Biochemist: The residue that catches my eye is a tyrosine on a strand of the target, just ahead of a serine, an isoleucine and an acidic pair. The target is UmuC, a subunit of DNA polymerase V from Pseudomonadota, and the binder is an antibody Fv.

Target sequence: MLALADVNSFYTSCEKVFRPDLRNKPVVVLSNNDGCVIARSPEAKRLGIKMGVPWFQLKSVKFPEPVIAFSSNYALYASMSNRVMVHLEALAPHVEQYSIDEMFLDVRGIDNCIDFEDFGRQLREHVRSGTGLTIGVGMGPTKTLAKSAQWPPKCGHNLAAYWR

Starting design: VH: QVQLQQSGAELMKPGASVKISCKSTGYRFTKYSREWIKQRPGHGLEWIGEIDLYLDKINYNEKFKGKATFTADTSSNTAYMQLSSLTFEDSAVYYCARGGFPDFGGAINYWGQGTSVTVSS VL: DIVMTQSPSSLSASLGGRVTITCKASQDIKKNLGWYQHRPGKGPRLLIHYGSMLRPGIPSRFSGGGSGRDYSFNISNLEPEDIATYYCLQSFKGRTFGGGTKLEIK

Folding the sequences together gives this model.
């Protein structure tokens, strides 16, 4: 049994973790070199903000509420990614990091495959309580099935939430 | 496993065009960029450019504008680089690699095996 | 365009020894610099990202540092598998490789 863990809206979630005043606010993260949007919170997506758009163009747009922009803070993102790794490694014997926000878990040693939905919820809660970040979890007997988000509707429901 | 599998070696004549493929498996193809890198014999690595499906952008190193053209087919998870008007200086090993901002601040973490292109008359 | 000047172009060192490789950027690249290993017959491999951050699974005898325009890369306790060419790569504005450093072990 393999699991894919993926951090929801990673860069913007990292910027919000220590800013409870921004919890429900539209946030974007900008590239350090050209000031283009490289991450959007769900609120910013709903405002129609496109990936790759230069920030100076957005400053002139009349949005229903202020959009908060951060320059990329890679040191923060790398630190938070490592904390997610630590919490995943506490529950799984082997974790392979594929990107700053994607990890595969080898969950051999779980003897009852019926419990994999409960294990996925446990992973999400453990990461959320330890980091303040929310992950989506996909599970399957191969990396391809876990990654494709073709898990049963309940697990696929969680996958759909973060694969958007 | 994340894998990038490149097409095989090419023997080409000056003035021709060649198209190198780079098939991706083990990750979400559209979340990342494909980077293209050139290495001539006895020379170092040289960045050609990238096709970034996550940001919907294509960036070329100025030196390779007009020489290289990037495309991608999301149905087959395959990126392509076409090299036009081949010369002896285009004889090199060409790498594709996965990059982009979701990958460690844009680091190039996974590399293909390389494709040798030899241009001779 | 950002120019990367990598030094030295080649090194020869003993097993168990230590080497240092440097890269200087033509402008501030704000730590957007990675170090790559290219062994004969293999594709390049990322060792260090963001100037100093070691990739998971890379031995701690590899290290990097620096900021602004000036970056360094160190290998301690040299092993036979460290025979390779090493490159820095800036990714602040476009991407530019350093000229490379060929490491040989006596």
């Amino acid at each position: 049994m393999l699991a894919l863990a993926d951090v929801n809206s990673f860069y913007t979630s990292c910027e919000k973790v220590f800013r409870p005043d921004l919890r429900n606010k539209p946030v974007v993260v900008l590239s350090n070199n050209d000031g283009c949007v490289i991450a959007r919170s769900p609120e910013a997506k709903r405002l129609g903000i496109k990936m790759g758009v230069p920030w100076f163009q957005l400053k002139s747009v009349k949005f229903p509420e202020p959009v908060i922009a951060f320059s990329s803070n890679y040191a923060l993102y790398a630190s938070m990614s490592n904390r997610v790794m630590v919490h995943l490694e506490a529950l799984a014997p082997h974790v392979e990091q594929y990107s700053i926000d994607e990890m595969f878990l080898d969950v051999r040693g779980i003897d009852n495959c019926i419990d994999f939905e409960d294990f996925g919820r446990q992973l999400r809660e453990h990461v959320r309580s330890g980091t303040g970040l929310t992950i989506g979890v996909g599970m399957g007997p191969t990396k391809t099935l876990a990654k494709s988000a073709q898990w049963p509707p309940k697990c696929g429901h969680n996958l759909a939430a973060y694969w958007r | 496993q994340v894998q990038l599998q490149q097409s095989g070696a090419e023997l080409m004549k000056p003035g021709a065009s060649v198209k190198i493929s780079c098939k991706s498996t083990g990750y979400r193809f559209t979340k990342y960029s494909r980077e293209w890198i050139k290495q001539r014999p006895g020379h170092g690595l040289e960045w050609i450019g990238e096709i970034d499906l996550y940001l919907d952008k294509i960036n070329y190193n100025e030196k390779f504008k007009g020489k290289a053209t990037f495309t991608a087919d999301t149905s087959s998870n395959t990126a392509y680089m076409q090299l036009s008007s081949l010369t002896f200086e285009d004889s090199a090993v060409y790498y594709c690699a996965r990059g982009g901002f979701p990958d460690f601040g844009g680091a190039i973490n996974y590399w293909g095996q390389g494709t040798s292109v030899t241009v001779s008359s | 365009d950002i120019v990367m000047t990598q030094s030295p172009s080649s090194l020869s060192a003993s097993l168990g020894g230590r080497v240092t490789i440097t890269c200087k950027a033509s402008q501030d690249i704000k730590k957007n610099l990675g170090w790559y290993q290219h062994r004969p017959g293999k594709g390049p491999r990322l060792l260090i990202h963001y100037g100093s951050m070691l990739r998971p699974g890379i031995p701690s005898r590899f290290s990097g540092g620096g900021s602004g325009r000036d970056y360094s890369f160190n290998i301690s306790n040299l092993e036979p598998e460290d025979i390779a060419t090493y490159y820095c790569l800036q990714s602040f504005k476009g991407r530019t490789f350093g000229g490379g450093t060929k490491l040989e072990i006596k």

Structural biologist: That tyrosine is target Y98, numbering sequentially along each chain, with no antibody scheme. The structures and every gain or loss in binding are computed predictions, unconfirmed by measurement. Binder residues carry VH or VL, and unlabelled ones are the target's. Each trial is compared with the baseline, the best design so far.

Biochemist: What do VH L55A, VH G105N and VL K93T do in the first trial?

Structural biologist: VH L55, in CDR-H2, rests on I38 and M51. VH G105, in CDR-H3, grazes Y11 and Y74, and VL K93 grazes N33. Predicted affinity decreases sharply, with no reliable pose. Alanine may be too short for that hydrophobic patch, though the edits cannot be separated.

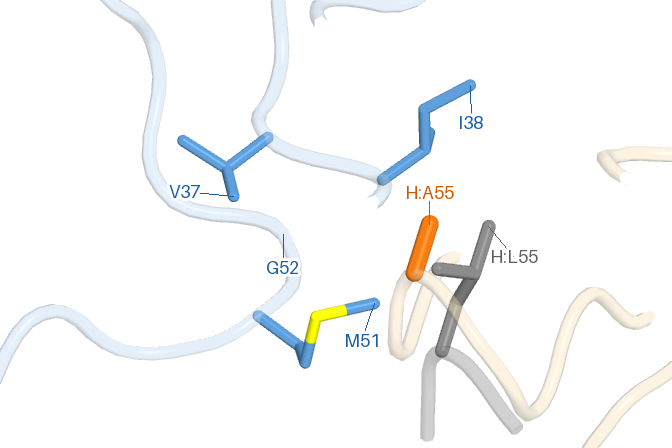
VH L55A near target I38 and M51, with the old side chain gray, the new one orange and target residues blue. The close-ups each come from a single predicted structure, whose polar contacts are dashed; the text follows the consensus of the predictions, so the two can differ.

Biochemist: And VH Y54P, VH R98L and VH F101W?

Structural biologist: VH Y54 lies against M51, and VH R98 hydrogen-bonds to the Y98 backbone. VH F101 contacts I38 while its backbone bonds to Y11. This variant is predicted to bind far more weakly, and its placement is uncertain. Leucine cannot supply arginine's hydrogen bond, which is one plausible cost.

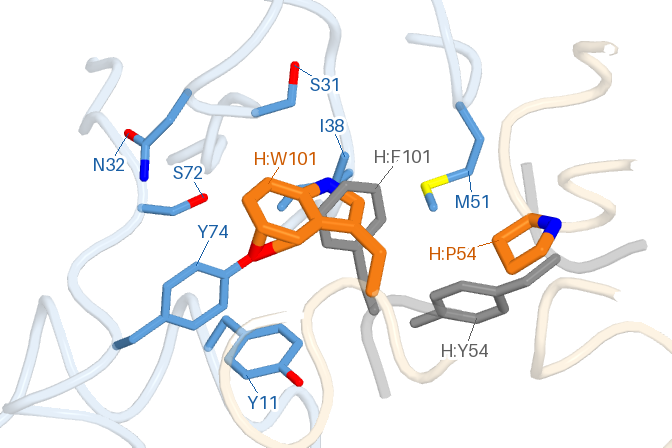
VH F101W and VH Y54P near target Y11, I38 and M51.

Biochemist: How about VH Y32I, VH L55N and VH F101Y?

Structural biologist: VH Y32, in CDR-H1, sits on S99 and hydrogen-bonds to it and E102. The other two both touch I38. Predicted affinity decreases steeply, leaving no dependable structure. Isoleucine lacks a hydroxyl, and polar asparagine probably suits I38 and M51 poorly.

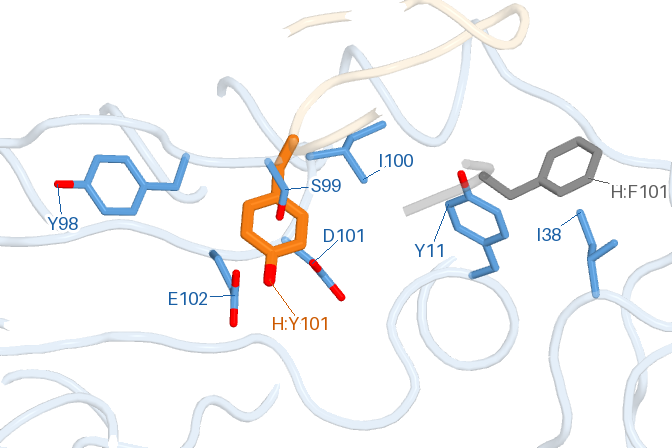
VH F101Y, placed on the baseline pose, near target Y11 and I38.

Biochemist: What about VH Y32F, VH F104I and VH G105A?

Structural biologist: Besides the tyrosine and glycine we have met, this changes VH F104 in CDR-H3, which covers Q97, S99 and I100 and bonds to Y74 through its backbone. Much weaker binding is predicted, without a settled pose. Losing either the hydroxyl or the flat CDR-H3 ring could explain it.

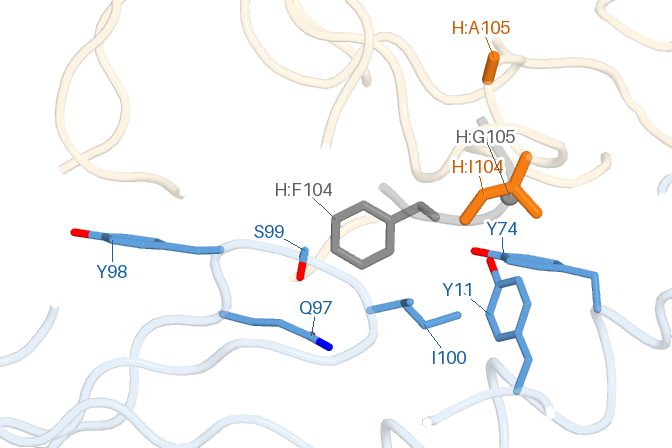
VH F104I and VH G105A, placed on the baseline pose, near target Y74, Q97, S99 and I100.

Biochemist: Suppose those positions take VH Y32H, VH F104V and VH G105A.

Structural biologist: The same contacts are involved, around S99, I100 and E102. Again predicted affinity decreases greatly and the pose is unresolved. Histidine can hydrogen-bond but may not reach as far as tyrosine, and valine offers less surface than phenylalanine.

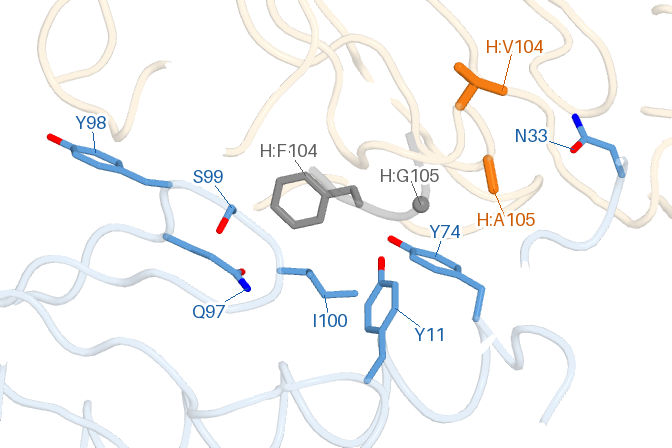
VH F104V and VH G105A, placed on the baseline pose, near target Y74, S99 and I100.

Biochemist: Next come VH R28T, VH F104L and VH G105E.

Structural biologist: VH R28, in CDR-H1, forms salt bridges with D6 and E102, while lying against the like-charged K147. The other two face I100 and Y74, respectively. The design is predicted to bind much more weakly, with no trustworthy pose. Any relief beside K147 may be outweighed by losing the salt bridges or the ring.

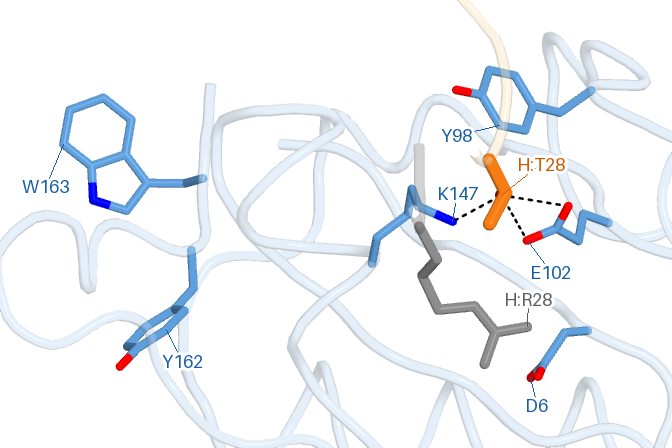
VH R28T near target D6, E102 and K147.

Biochemist: What happens with VH L55M, VH G105F and VL Y50Q?

Structural biologist: The leucine touches I38 and M51, the glycine hardly touches anything, and VL Y50, in CDR-L2, leans on Y74 and A75. Predicted affinity increases greatly, and all three edits enter the baseline. VH F105 nestles among Y11, Y74, Y77, A78 and I100. VH M55 extends its contacts to G52, while VL Q50 keeps only Y74. Filling that aromatic pocket probably helps, though no edit is isolated. The gain comes even though VH R28 loses its salt bridges and VH K57 loses one with D34.

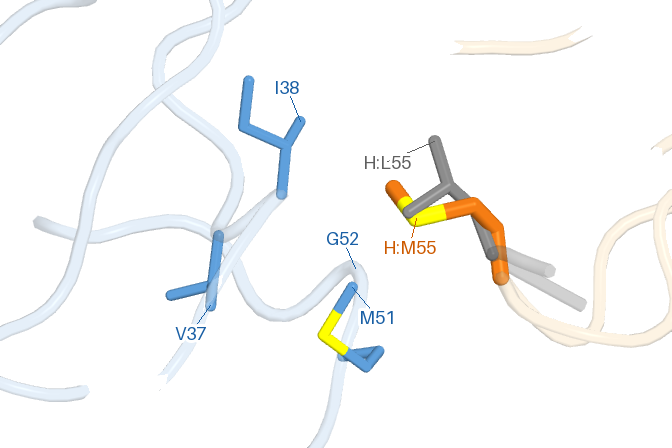
VH L55M near target I38, M51 and G52.

Biochemist: From there, what of VH K31G, VH K57T and VH F105W?

Structural biologist: VH K31 pairs with D101, VH K57 lies on G52, and VH F105 occupies the pocket. A large decrease in affinity is predicted, and no pose is convincing. Glycine gives up the charge pair, and tryptophan may be too bulky.

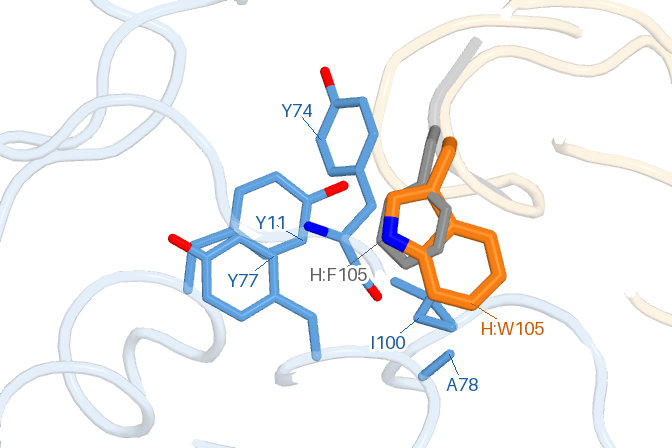
VH F105W, placed on the baseline pose, near target Y11, Y74, Y77, A78 and I100.

Biochemist: And VH Y54G, VH F104M and VH F105L?

Structural biologist: These replace the ring on M51 and both rings beside I100. The variant is predicted to bind far more weakly, and the binder shifts. VH G54 scarcely reaches M51, VH M104 moves to Y74, and VH L105 touches Y11, S72 and Y74. The VH P102 backbone bond to I100 also goes. New contacts elsewhere apparently cannot make up for loosening the hold on I100.

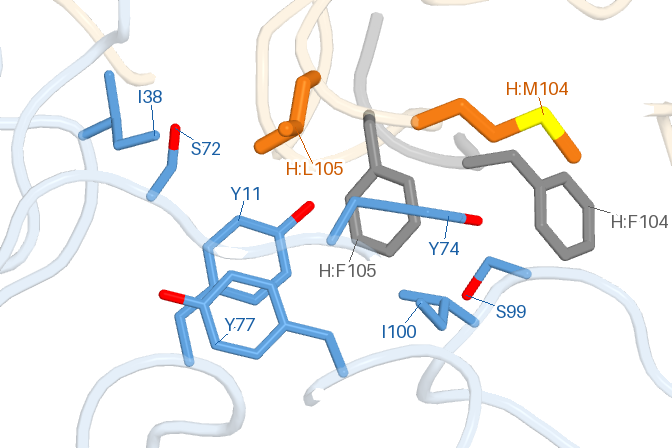
VH F105L and VH F104M near target Y11, S72, Y74 and I100.

Biochemist: What follows from VH Y27P, VH F101H and VH P102G?

Structural biologist: VH Y27, in CDR-H1, has no lasting target contact. VH F101 touches S31 and I38 and bonds to Y11, and VH P102 makes that backbone bond with I100. This design is predicted to bind more tightly and becomes the baseline. VH P27 lies against Y98, K147 and the target's own F104, its backbone bonding to Y98. VH H101 retains Y11 and I38, VH G102 only brushes the target, and VH R28 regains its salt bridges. Better seating of CDR-H1 is a likely reason.

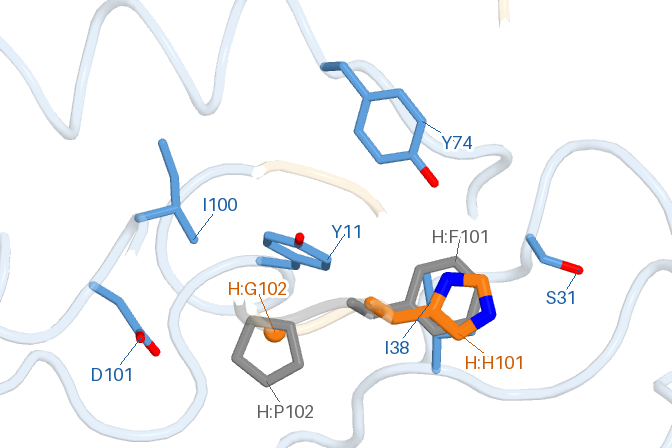
VH F101H and VH P102G near target Y11, I38 and I100.

Biochemist: How do VH Y54M, VH M55R and VH F105Y fare?

Structural biologist: The first two share M51, with VH M55 also on I38 and G52, and the third sits in the aromatic pocket. Predicted affinity decreases heavily, with the pose in doubt. A charge on the hydrophobic patch or a hydroxyl in the pocket could each be costly.

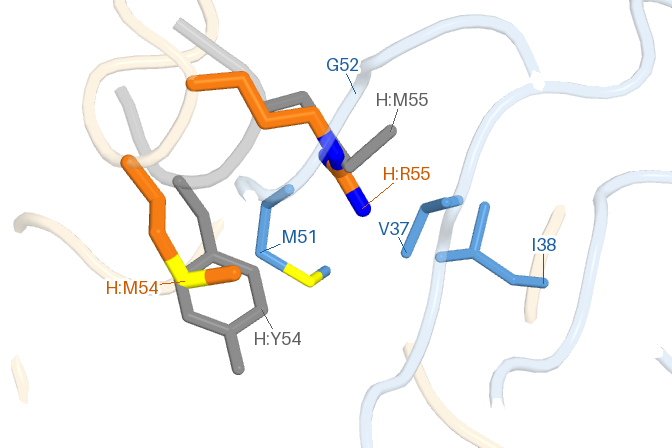
VH M55R and VH Y54M, placed on the baseline pose, near target I38, M51 and G52.

Biochemist: Take VH R34Y, VH Y54R and VL R55K.

Structural biologist: Only VH Y54 has a steady contact, with M51. Predicted affinity increases, so the baseline takes all three. VH R54 still lies along M51 and adds a hydrogen bond to the I38 backbone, a plausible benefit of its long stem and polar tip. VH K31 gains a bond to S99 as VH Y32 loses one, and VH K57 bonds to the G52 backbone. The other two edits remain clear of the target, so contacts cannot explain any part they play.

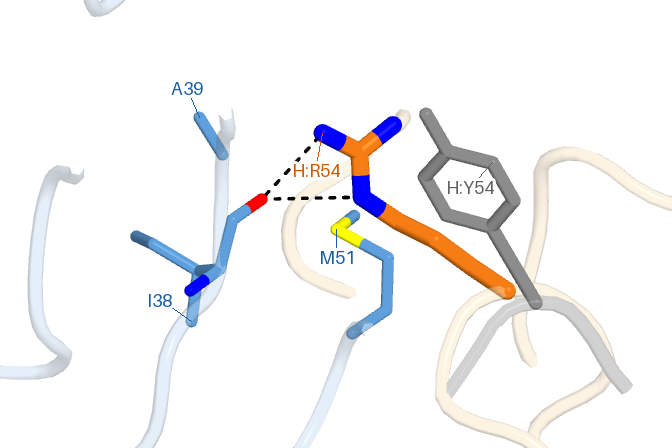
VH Y54R near target I38, A39 and M51.

Biochemist: What about VH R54L, VL P56D and VL S91H?

Structural biologist: The arginine engages I38 and M51, while VL P56 skims Q97 and VL S91 skims N33. The variant is predicted to bind more weakly. VH L54 keeps M51 but loses the I38 bond, VL D56 grazes M85 and Q97, and VL H91 has no steady contact. VH Y110 also loses a bond to the Q97 backbone. Those missing hydrogen bonds may account for it.

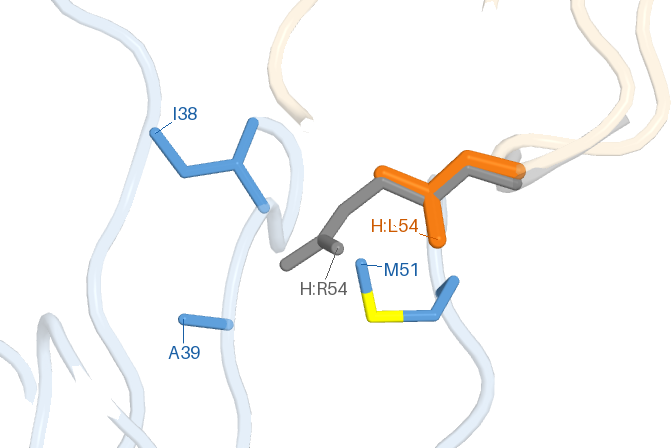
VH R54L near target I38, A39 and M51.

Biochemist: And VH G26Y, VH P27T and VH R98Y?

Structural biologist: All three border target Y98: the glycine brushes it, the proline sits against it, and the arginine now bonds to both its backbone and side chain. Predicted affinity decreases markedly, and no pose is reliable. The new side chains may crowd that tyrosine or fail to reproduce its hydrogen bonds.

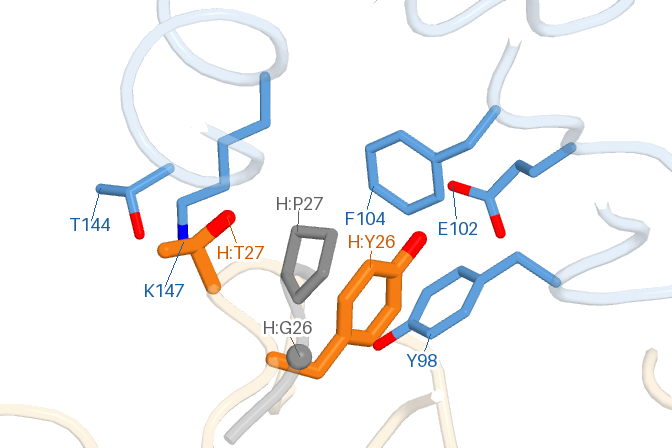
VH P27T and VH G26Y, placed on the baseline pose, near target Y98, F104 and K147.

Biochemist: Then VH R54G, VH D103R and VH F104Y?

Structural biologist: VH R54 bonds to I38, VH D103 makes a backbone-to-backbone bond with I100, and VH F104 rests on I100. Far weaker binding is predicted, with no clear placement. Glycine removes the bonding side chain, and the charge reversal or added hydroxyl may disturb CDR-H3.

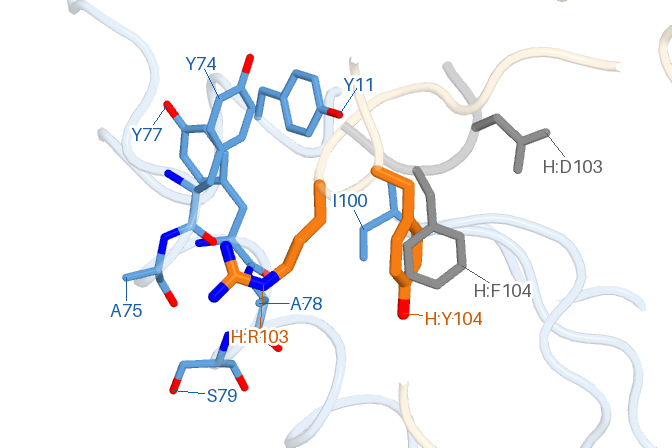
VH D103R and VH F104Y, placed on the baseline pose, near target Y11, Y74 and I100.

Biochemist: What do VH R54N, VH R98H and VL Q50E do?

Structural biologist: The arginines bond to I38 and Y98, respectively, and the glutamine touches Y74. Predicted affinity decreases sharply, again without a dependable pose. Asparagine and histidine may be too short for those bonds, and glutamate puts a charge against an aromatic ring.

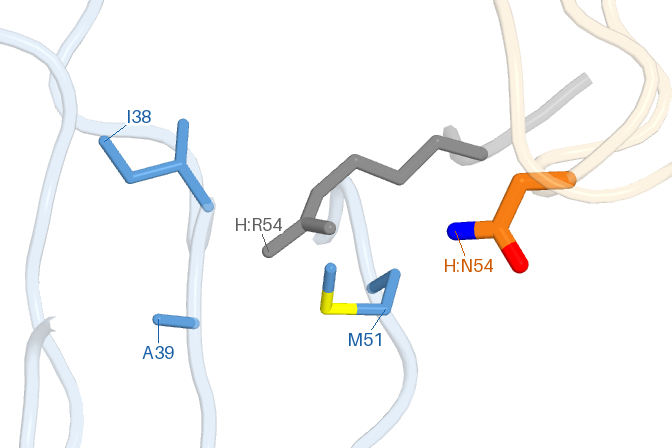
VH R54N near target I38, A39 and M51.

Biochemist: Which design is best overall?

Structural biologist: The one from trial twelve, carrying VH Y27P, R34Y, Y54R, L55M, F101H, P102G and G105F, plus VL Y50Q and R55K. It is predicted to bind far more tightly than the start, with a confidently modelled interface.

Final design: VH: QVQLQQSGAELMKPGASVKISCKSTGPRFTKYSYEWIKQRPGHGLEWIGEIDLRMDKINYNEKFKGKATFTADTSSNTAYMQLSSLTFEDSAVYYCARGGHGDFFGAINYWGQGTSVTVSS VL: DIVMTQSPSSLSASLGGRVTITCKASQDIKKNLGWYQHRPGKGPRLLIHQGSMLKPGIPSRFSGGGSGRDYSFNISNLEPEDIATYYCLQSFKGRTFGGGTKLEIK

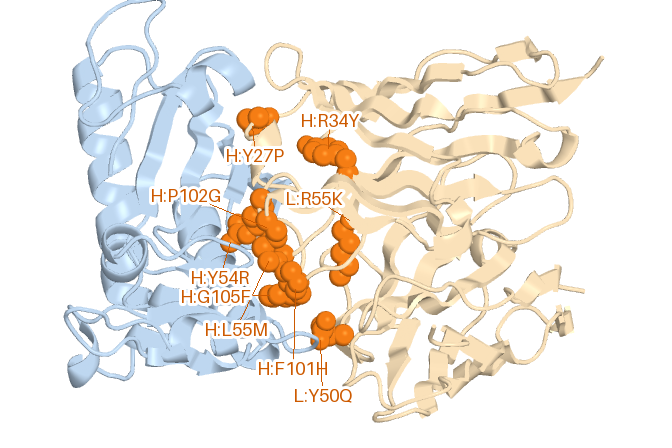
The final complex, with the target pale blue, the binder pale orange and side chains that differ from the start as orange spheres.

Biochemist: So what does this target want from a binder?

Structural biologist: The predictions favor phenylalanine at VH 104 and VH 105, the first on I100 and the second in the pocket lined by Y11, Y74 and Y77. Around Y98 they favor compact VH P27 and long, hydrogen-bonding VH R98. The acidic D6, D101 and E102 suit positive VH R28 and VH K31, supported by the VH Y32 hydroxyl. At I38 and M51, they favor hydrophobic VH M55 beside VH R54, which reaches the target backbone. VH H101 and VH D103 add backbone bonds, and neutral VL Q50 meets Y74.

Because edits come in groups, each preference is an inference. The predictions argue against swapping either phenylalanine for an aliphatic or larger aromatic residue, putting small or polar residues at VH 55, and removing the side chains that bond to Y98, the I38 backbone or the acidic patch.